Fitting a nanobody to an acidic helical surface

A binder at this site has to cover exposed hydrophobic side chains while accommodating the aspartates and glutamates around them, whose charges are costly to bury without a partner. The surface is mostly helical and belongs to a barstar (barnase inhibitor) domain-containing protein from Alcaligenaceae.

Target sequence: MSKKSENTLTKILSSGGEIKADARKQEDVAALAEEMGLTFFSADCDKARNRSAILRALAKAVDYPVFFGNNMDALLDCLGETLLDQKKGMVLWIKNLHSGDPTLADDARDIQGILNDTLEFAADKDRVFVYSIEHVGKHSDPEPGVAPAPYAESQGK

Starting nanobody: QVQLVETGGGLVQPGGSLRLSCTASGFLVGISYLHWVRQAPGKGLEWLSSIKGPKGTISYADSVKGRFTISRDNAKNTLYLQMNSLQPDDTAVYFCARGFTFPTSLKFSYWGQGTQVTVSS

The predicted pose of the binder on its target:
């Protein structure tokens, strides 16, 4: 890692923000975050095929014990409360968010909106919040020998 | 448990002012998407105003812009609606609501019980 690149990462981890997932290795970010006293959380959304499954994966990743909601207000509560529990702050690394799946694209956009609100809340509460999202395309193709679903009509009906 | 409780409704004369309060419990007002909605007698629900997220981004319906002011006190976990220049057609039950959605959809996750505002001579 170049000296300029390391200084930029240190600045983000000191003040909060988004790290583009293709700009940094997760392991490098995790190591530096822990060294700086930030708690590192990782969520894997690869098996999450709907809103509720994504939200449960995020809540589980931060060890939120009572996640009953399937709405973005519940996610906002989850992240806000988890952040307040941190002495200095936290990093949330989200893997395999299927933002490129048309059935999940709105949810992915809303989740990023919630993450950005959490950045602002953290700054207001003298904490650091950093997040990264690995955006991926549609879920895997159907099993071999199974015809793919019709593109627009089956999604609309 | 998430709760929203409205207070401050009552009877006021035309041209008068009234301040509604919405006390929240079970969540933080300072990060939430919060809204004021009213329902006049025999009418549907009408969205009035929103304050959204930590930045507190504010919006108003045209029907109340300039007369109503939404605000919040994060330390008291309370949402407010200051209503000025009230007229008889502002008579309604006023609700506070919480929801991360388009405000005009009225598909909010949580609602208060409502408080009656009556504007009459």
């Amino acid at each position: 890692m170049s000296k300029k690149s390391e200084n930029t990462l240190t600045k983000i981890l000191s003040s909060g923000g988004e790290i583009k997932a293709d700009a940094r290795k997760q392991e490098d970010v995790a190591a530096l975050a822990e060294e700086m006293g930030l708690t590192f959380f990782s969520a894997d959304c690869d098996k999450a095929r709907n809103r509720s499954a994504i939200l449960r994966a995020l809540a589980k990743a931060v060890d939120y014990p009572v996640f009953f909601g399937n709405n973005m207000d519940a996610l906002l509560d989850c992240l806000g409360e988890t952040l307040l529990d941190q002495k200095k702050g936290m990093v949330l690394w989200i893997k395999n968010l299927h933002s490129g799946d048309p059935t999940l694209a709105d949810d992915a956009r809303d989740i990023q909106g919630i993450l950005n609100d959490t950045l602002e809340f953290a700054a207001d509460k003298d904490r650091v919040f950093v997040y990264s999202i690995e955006h991926v395309g549609k879920h895997s193709d159907p099993e071999p020998g199974v015809a793919p679903a019709p593109y627009a009509e089956s999604q609309g009906k | 448990q998430v709760q929203l409780v409205e207070t401050g409704g009552g009877l006021v004369q035309p041209g008068g002012s009234l301040r509604l309060s919405c006390t929240a419990s079970g969540f933080l007002v300072g990060i939430s998407y919060l809204h004021w909605v009213r329902q006049a007698p025999g009418k549907g629900l009408e969205w009035l105003s929103s304050i959204k997220g930590p930045k507190g981004t504010i919006s108003y319906a045209d029907s109340v812009k300039g007369r109503f002011t939404i605000s919040r006190d994060n330390a008291k976990n309370t949402l407010y609606l200051q209503m000025n220049s009230l007229q008889p057609d502002d008579t309604a039950v006023y609700f506070c609501a919480r929801g991360f959605t388009f405000p005009t959809s009225l598909k909010f996750s949580y609602w208060g019980q409502g408080t009656q505002v009556t504007v009459s001579s």

All structures and binding effects here are model predictions, and experiments might show otherwise. Residues are numbered sequentially along each chain, without an antibody numbering scheme. Each step mutates the nanobody and is compared with the baseline, the best design up to that point.

Step 1. F100Y in CDR3 scores above the starting design and becomes the baseline. Both rings lie against target M72, D110 and I114, and the backbone keeps its hydrogen bond to target D73. The hydroxyl may suit the polar surroundings, but the unchanged contacts do not explain the gain.

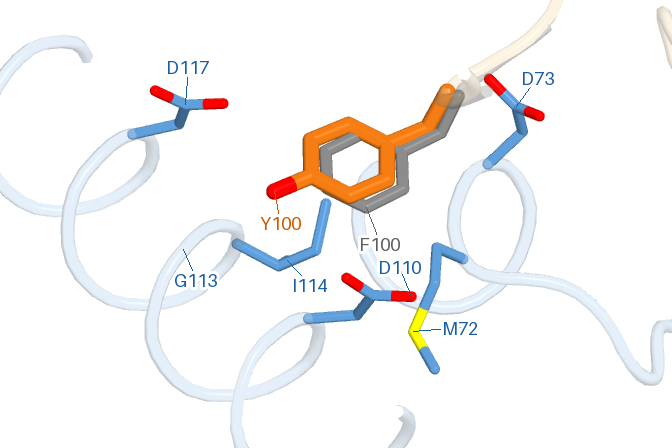
F100Y, with the old side chain gray, the new one orange, and target M72, D73, D110, G113, I114 and D117 blue. The close-ups each come from a single predicted structure, whose polar contacts are dashed; the discussion ignores those that don't recur across predictions.

Step 2. With I31T in CDR1, predicted affinity is lower, so I31 stays. Isoleucine rests against target L76 and F121, whereas the threonine variant cannot be placed reliably. A smaller, more polar side chain probably covers this hydrophobic patch poorly.

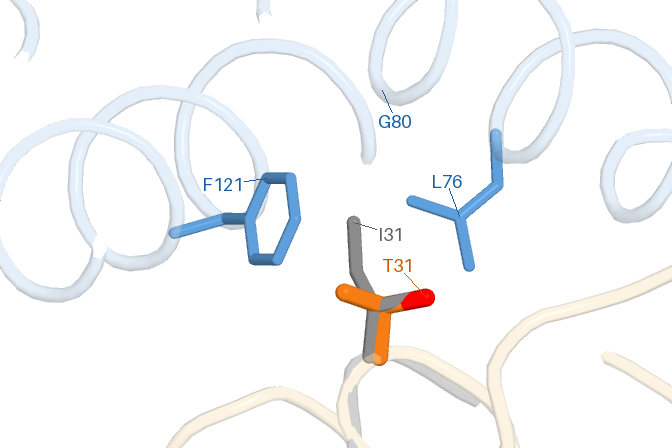
I31T beside target L76, G80 and F121.

Step 3. G30E in CDR1 outperforms the baseline in silico by a wide margin and is kept. Glycine has no lasting contact, while glutamate lies along target F121 and forms a salt bridge with target K125. An acid can thus suit an acidic target locally, plausibly because its methylenes cover the ring while its tip reaches a positive charge.

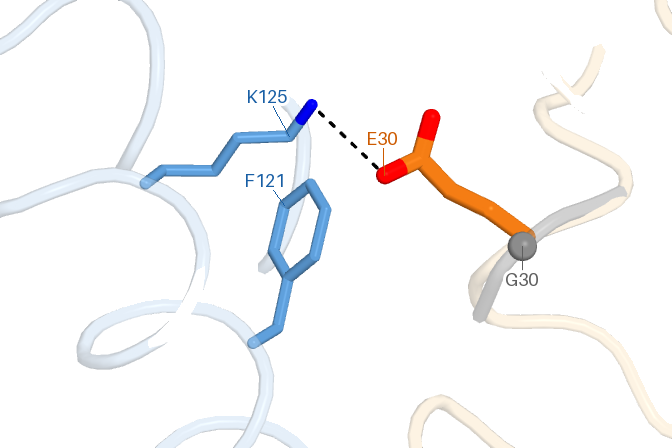
G30E with target F121 and K125.

Step 4. P54V in CDR2 scores about level with the baseline and is not adopted. Both residues touch target E120 and F121, and valine trades contact with target D117 for D124. The exchange between these small nonpolar side chains appears roughly even.

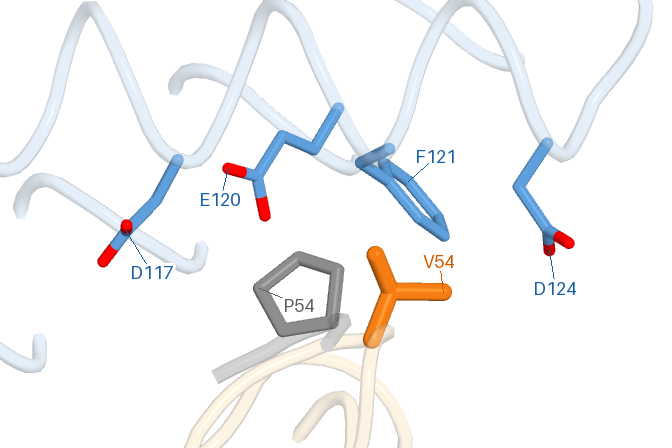
P54V near target D117, E120, F121 and D124.

Step 5. L28K, G99R and Y110K together score far below the baseline and are dropped. The original residues only graze the target: L28 at L84 and F121, G99 at D73, and Y110 at N71 and D73. The variant has no dependable pose, leaving the cause unclear, but adding positive charge is evidently no guarantee of a better fit here.

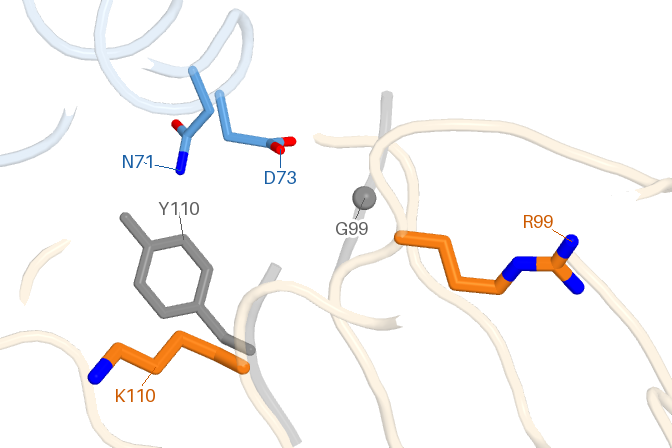
G99R and Y110K, overlaid on the baseline pose, near target N71 and D73.

Step 6. Y33T in CDR1 underperforms badly in silico, and Y33 is retained. Tyrosine presses against target D117 and hydrogen bonds to it, while threonine, probably too short, makes no stable contact. Binder E30 also ends up near target D124, where like charges may repel.

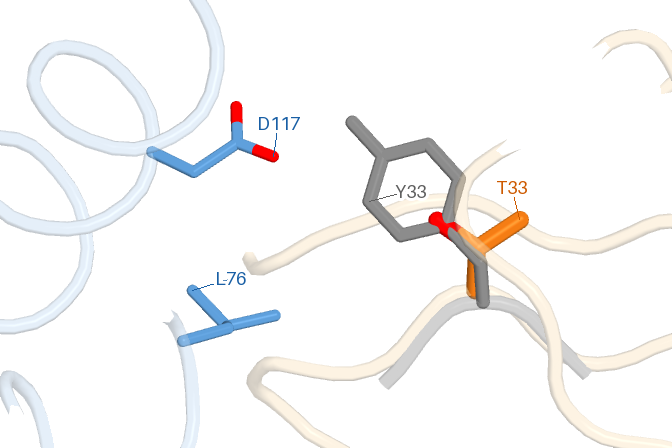
Y33T with target L76 and D117.

Step 7. E30I, P54V and T101S leave predicted affinity about the same, and the baseline stands. Binder I30 keeps the contact with target F121 but loses the salt bridge to K125. V54 touches target F121 and D124, binder L28 gains contact with target G80 and E81, and position 101 remains unengaged. Covering F121 may matter more than the salt bridge, although the other changes could be compensating.

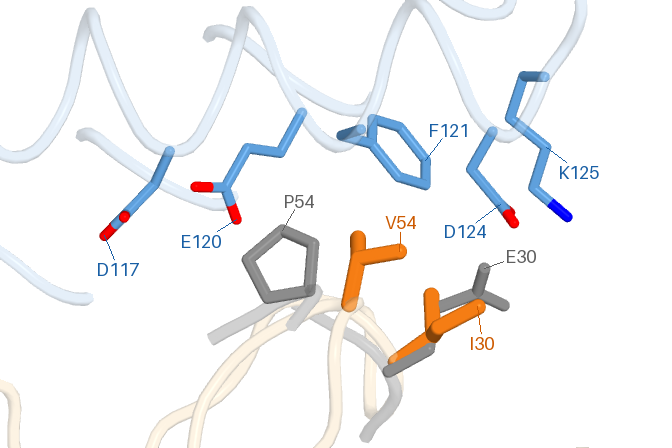
P54V and E30I among target D117, E120, F121, D124 and K125.

Step 8. S109G in CDR3 scores below the baseline and is set aside. The serine hydrogen bonds to target D73, and glycine offers no replacement contact. Losing this small polar partner for the carboxylate is the likely cost.

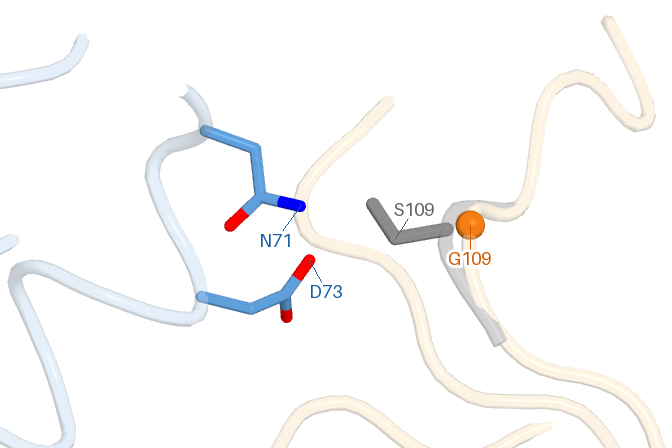
S109G beside target N71 and D73.

Step 9. For P54V, T101P and S109H, predicted affinity is much lower, and none is kept. H109 touches target N71 instead of bonding to D73, P101 brushes target D110, and V54 repeats its contacts from step 4. Binder E30 also approaches the like charge of target D124. Since P54V alone is neutral, suspicion falls on the lost hydrogen bond or on proline constraining CDR3.

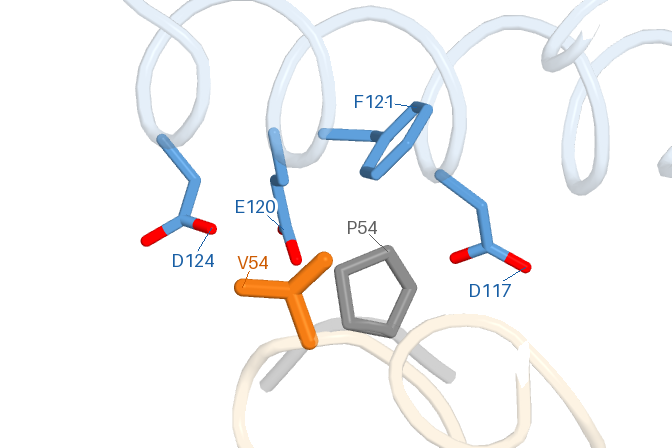
P54V with target D117, E120, F121 and D124.

Step 10. P54K scores far below the baseline, so proline stays. Lysine forms a salt bridge with target D124 but gives up contact with D117, E120 and F121. Meanwhile, binder E30 leaves target F121 and sits close to D124. The new ion pair apparently cannot repay the lost packing and possible repulsion.

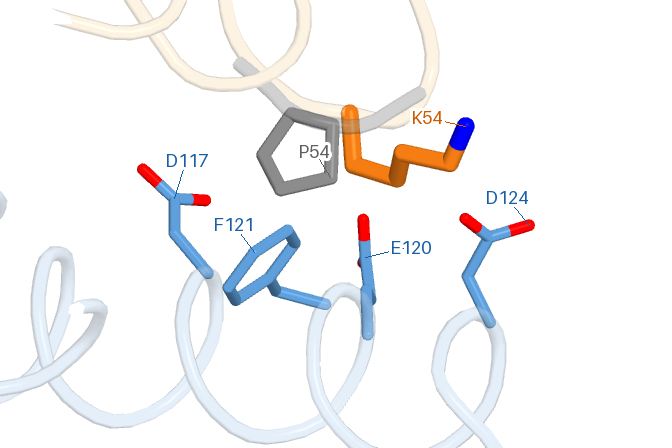
P54K near target D117, E120, F121 and D124.

Step 11. Combining E30G, I31L and Y100F makes predicted affinity much lower, and the baseline holds. G30 loses the contacts with target F121 and K125, while L31 and F100 keep their predecessors' partners. Undoing the gains of steps 1 and 3 could account for the drop, so leucine's own effect is unknown.

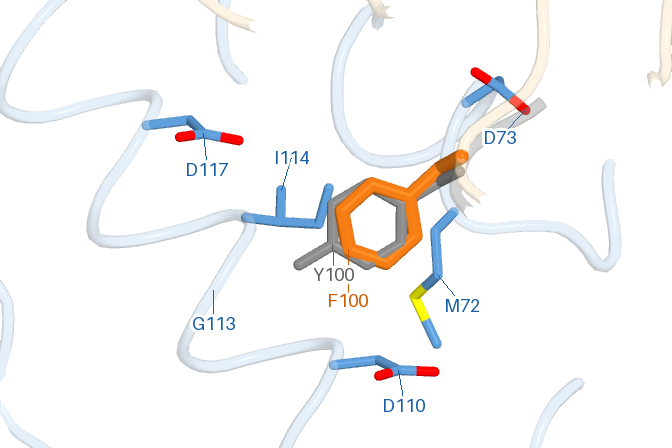
Y100F with target M72, D73, D110, G113, I114 and D117.

Step 12. G26K, E30D and K55F strongly underperform in silico and are discarded. The shorter D30 still pairs with target K125 but no longer covers F121. F55 touches target E120 without lysine's salt bridge, and position 26 shifts its glancing contact from target D77 to E81. Either lost interaction could contribute, and this step cannot separate them.

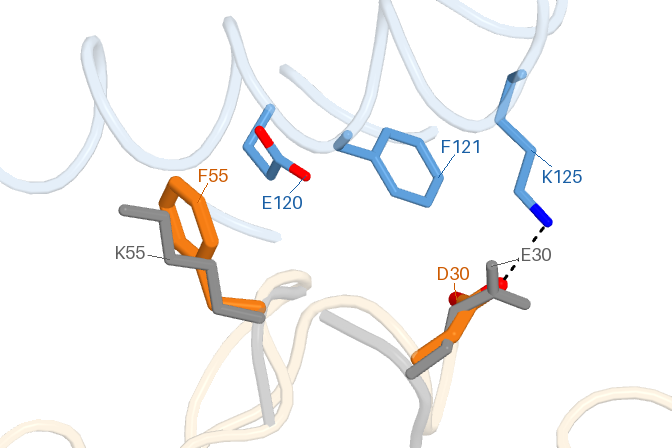
E30D and K55F beside target E120, F121 and K125.

Step 13. With P54V, Y100W and K107N, predicted affinity is higher, and all three join G30E in the baseline. W100 keeps tyrosine's contacts, reaches target G113 and hydrogen bonds to target D117, as an indole NH is suited to do. Binder L28 gains a backbone hydrogen bond to target D77 and packing against G80 and E81. V54 sits as in step 4, and neither residue at 107 engages the target. Tryptophan is a plausible source of the gain, but no variant isolates it.

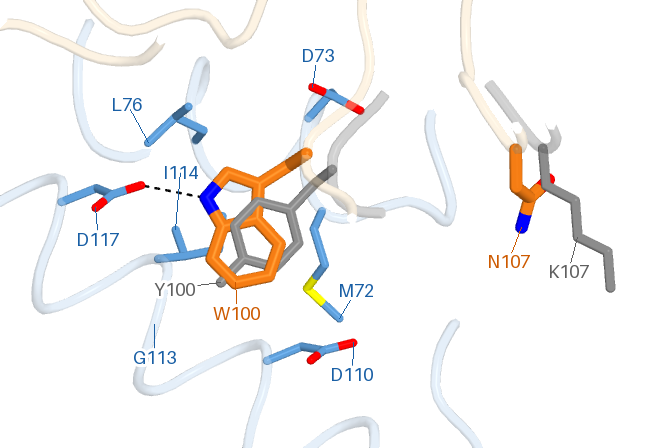
Y100W and K107N with target M72, D73, L76, D110, G113, I114 and D117.

Step 14. R98G, S109Y and Y110L score far below the new baseline and are not carried forward. In the baseline, R98 forms salt bridges with target D73 and D77 and hydrogen bonds to the D73 backbone. S109 also bonds to target D73, and Y110 to target N71. The variant cannot be positioned with confidence, perhaps because this polar network is dismantled.

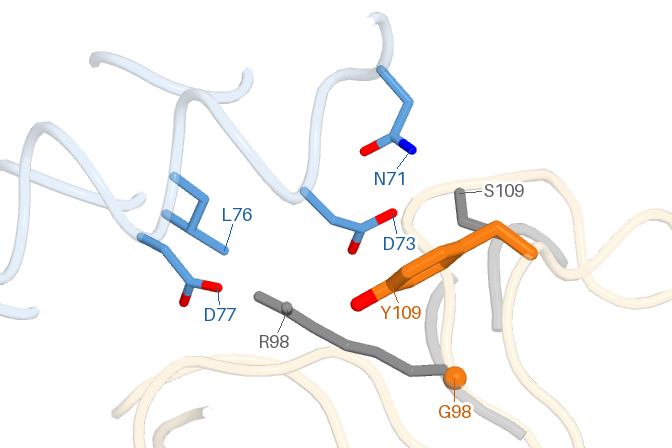
R98G and S109Y near target N71, D73, L76 and D77.

Step 15. I31S underperforms heavily in silico, so isoleucine remains. Where I31 meets target L76 and F121, serine yields no trustworthy pose. Together with threonine in step 2, this suggests that the position needs nonpolar bulk.

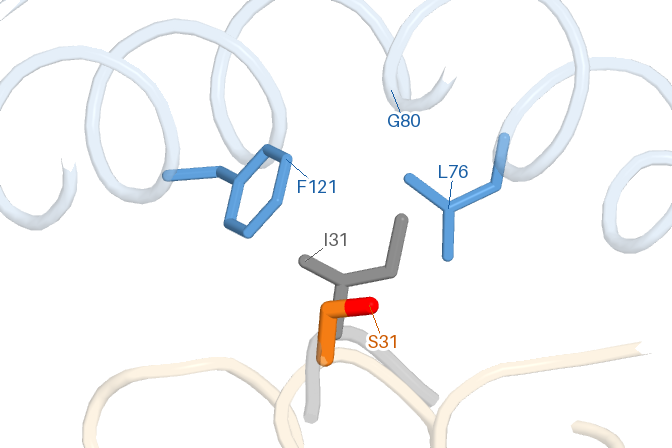
I31S, overlaid on the baseline pose, beside target L76, G80 and F121.

Step 16. After E30G, I31L and W100F, predicted affinity is far lower, and the baseline is unchanged. G30 gives up target F121 and K125, and F100 preserves the ring's packing but loses the hydrogen bond to target D117. Binder L28 also loses target D77, G80 and E81, while L31 retains isoleucine's partners. The pattern echoes step 11, with several losses probably adding up.

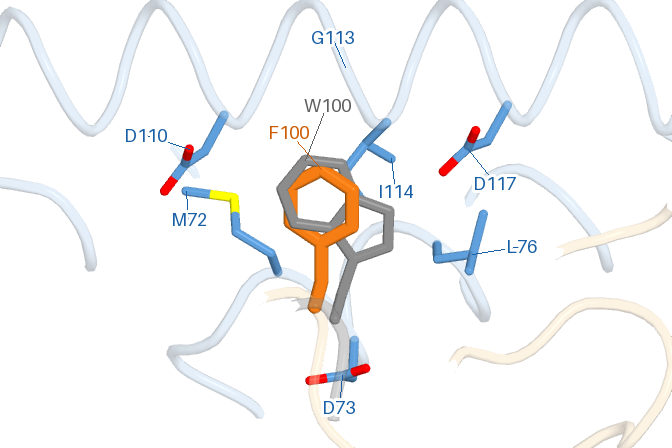
W100F among target M72, D73, L76, D110, G113, I114 and D117.

Step 17. F27S, S109T and Y110R score below the baseline and are left out. T109 keeps the hydrogen bond to target D73 and touches N71, while position 27 still only skims target D77. However, R110 loses tyrosine's bond to target N71, and binder L28 loses its hold on target D77 and E81. Those losses may explain the decline, though no single mutation can be blamed.

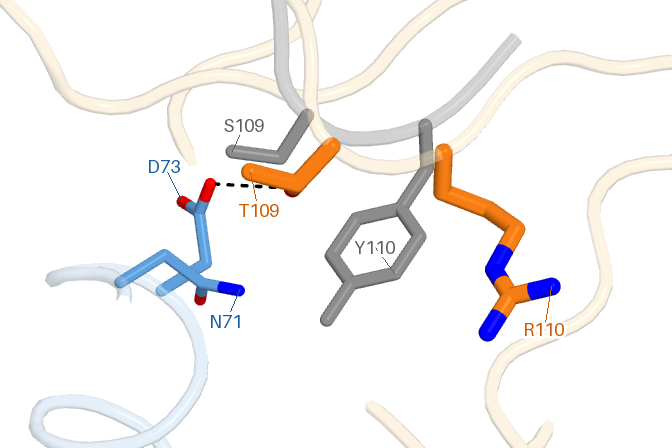
S109T and Y110R with target N71 and D73.

The best design overall comes from step 13. It carries G30E, P54V, F100W and K107N relative to the start, and its predicted affinity is much higher, with a confidently modelled interface.

Final nanobody: QVQLVETGGGLVQPGGSLRLSCTASGFLVEISYLHWVRQAPGKGLEWLSSIKGVKGTISYADSVKGRFTISRDNAKNTLYLQMNSLQPDDTAVYFCARGWTFPTSLNFSYWGQGTQVTVSS

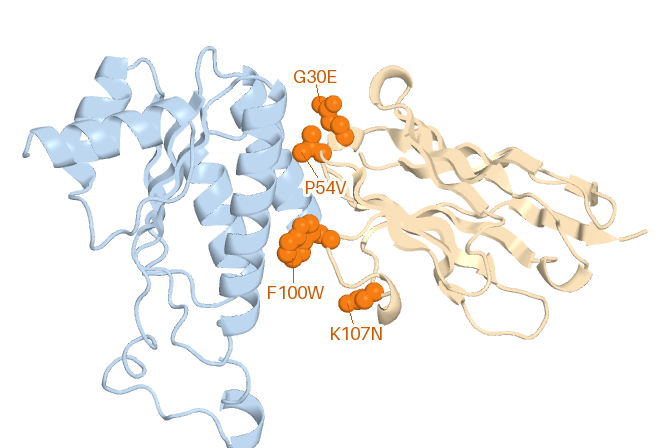
The final complex, with the target pale blue, the binder pale orange and the side chains that differ from the start as orange spheres.

The predictions favor a binder that covers the target's hydrophobic patches and supplies partners to the neighboring acids. Around target F121, that means binder L28, a bulky nonpolar residue such as I31, and a compact proline or valine at 54, with K55 alongside against target E120. Position 30 appears to need a side chain that reaches F121, and glutamate does so while pairing with target K125. Over target M72 and I114, the predictions favor an aromatic residue with a polar group at 100, either tyrosine or, in the best design, tryptophan.

The favored polar contacts are binder Y33 to target D117, R98 to target D73 and D77, S109 to target D73, and Y110 to target N71. The predictions disfavor small polar residues at 31, shortening the side chains at 33 or 109, and adding positive charge at the expense of existing packing or hydrogen bonds.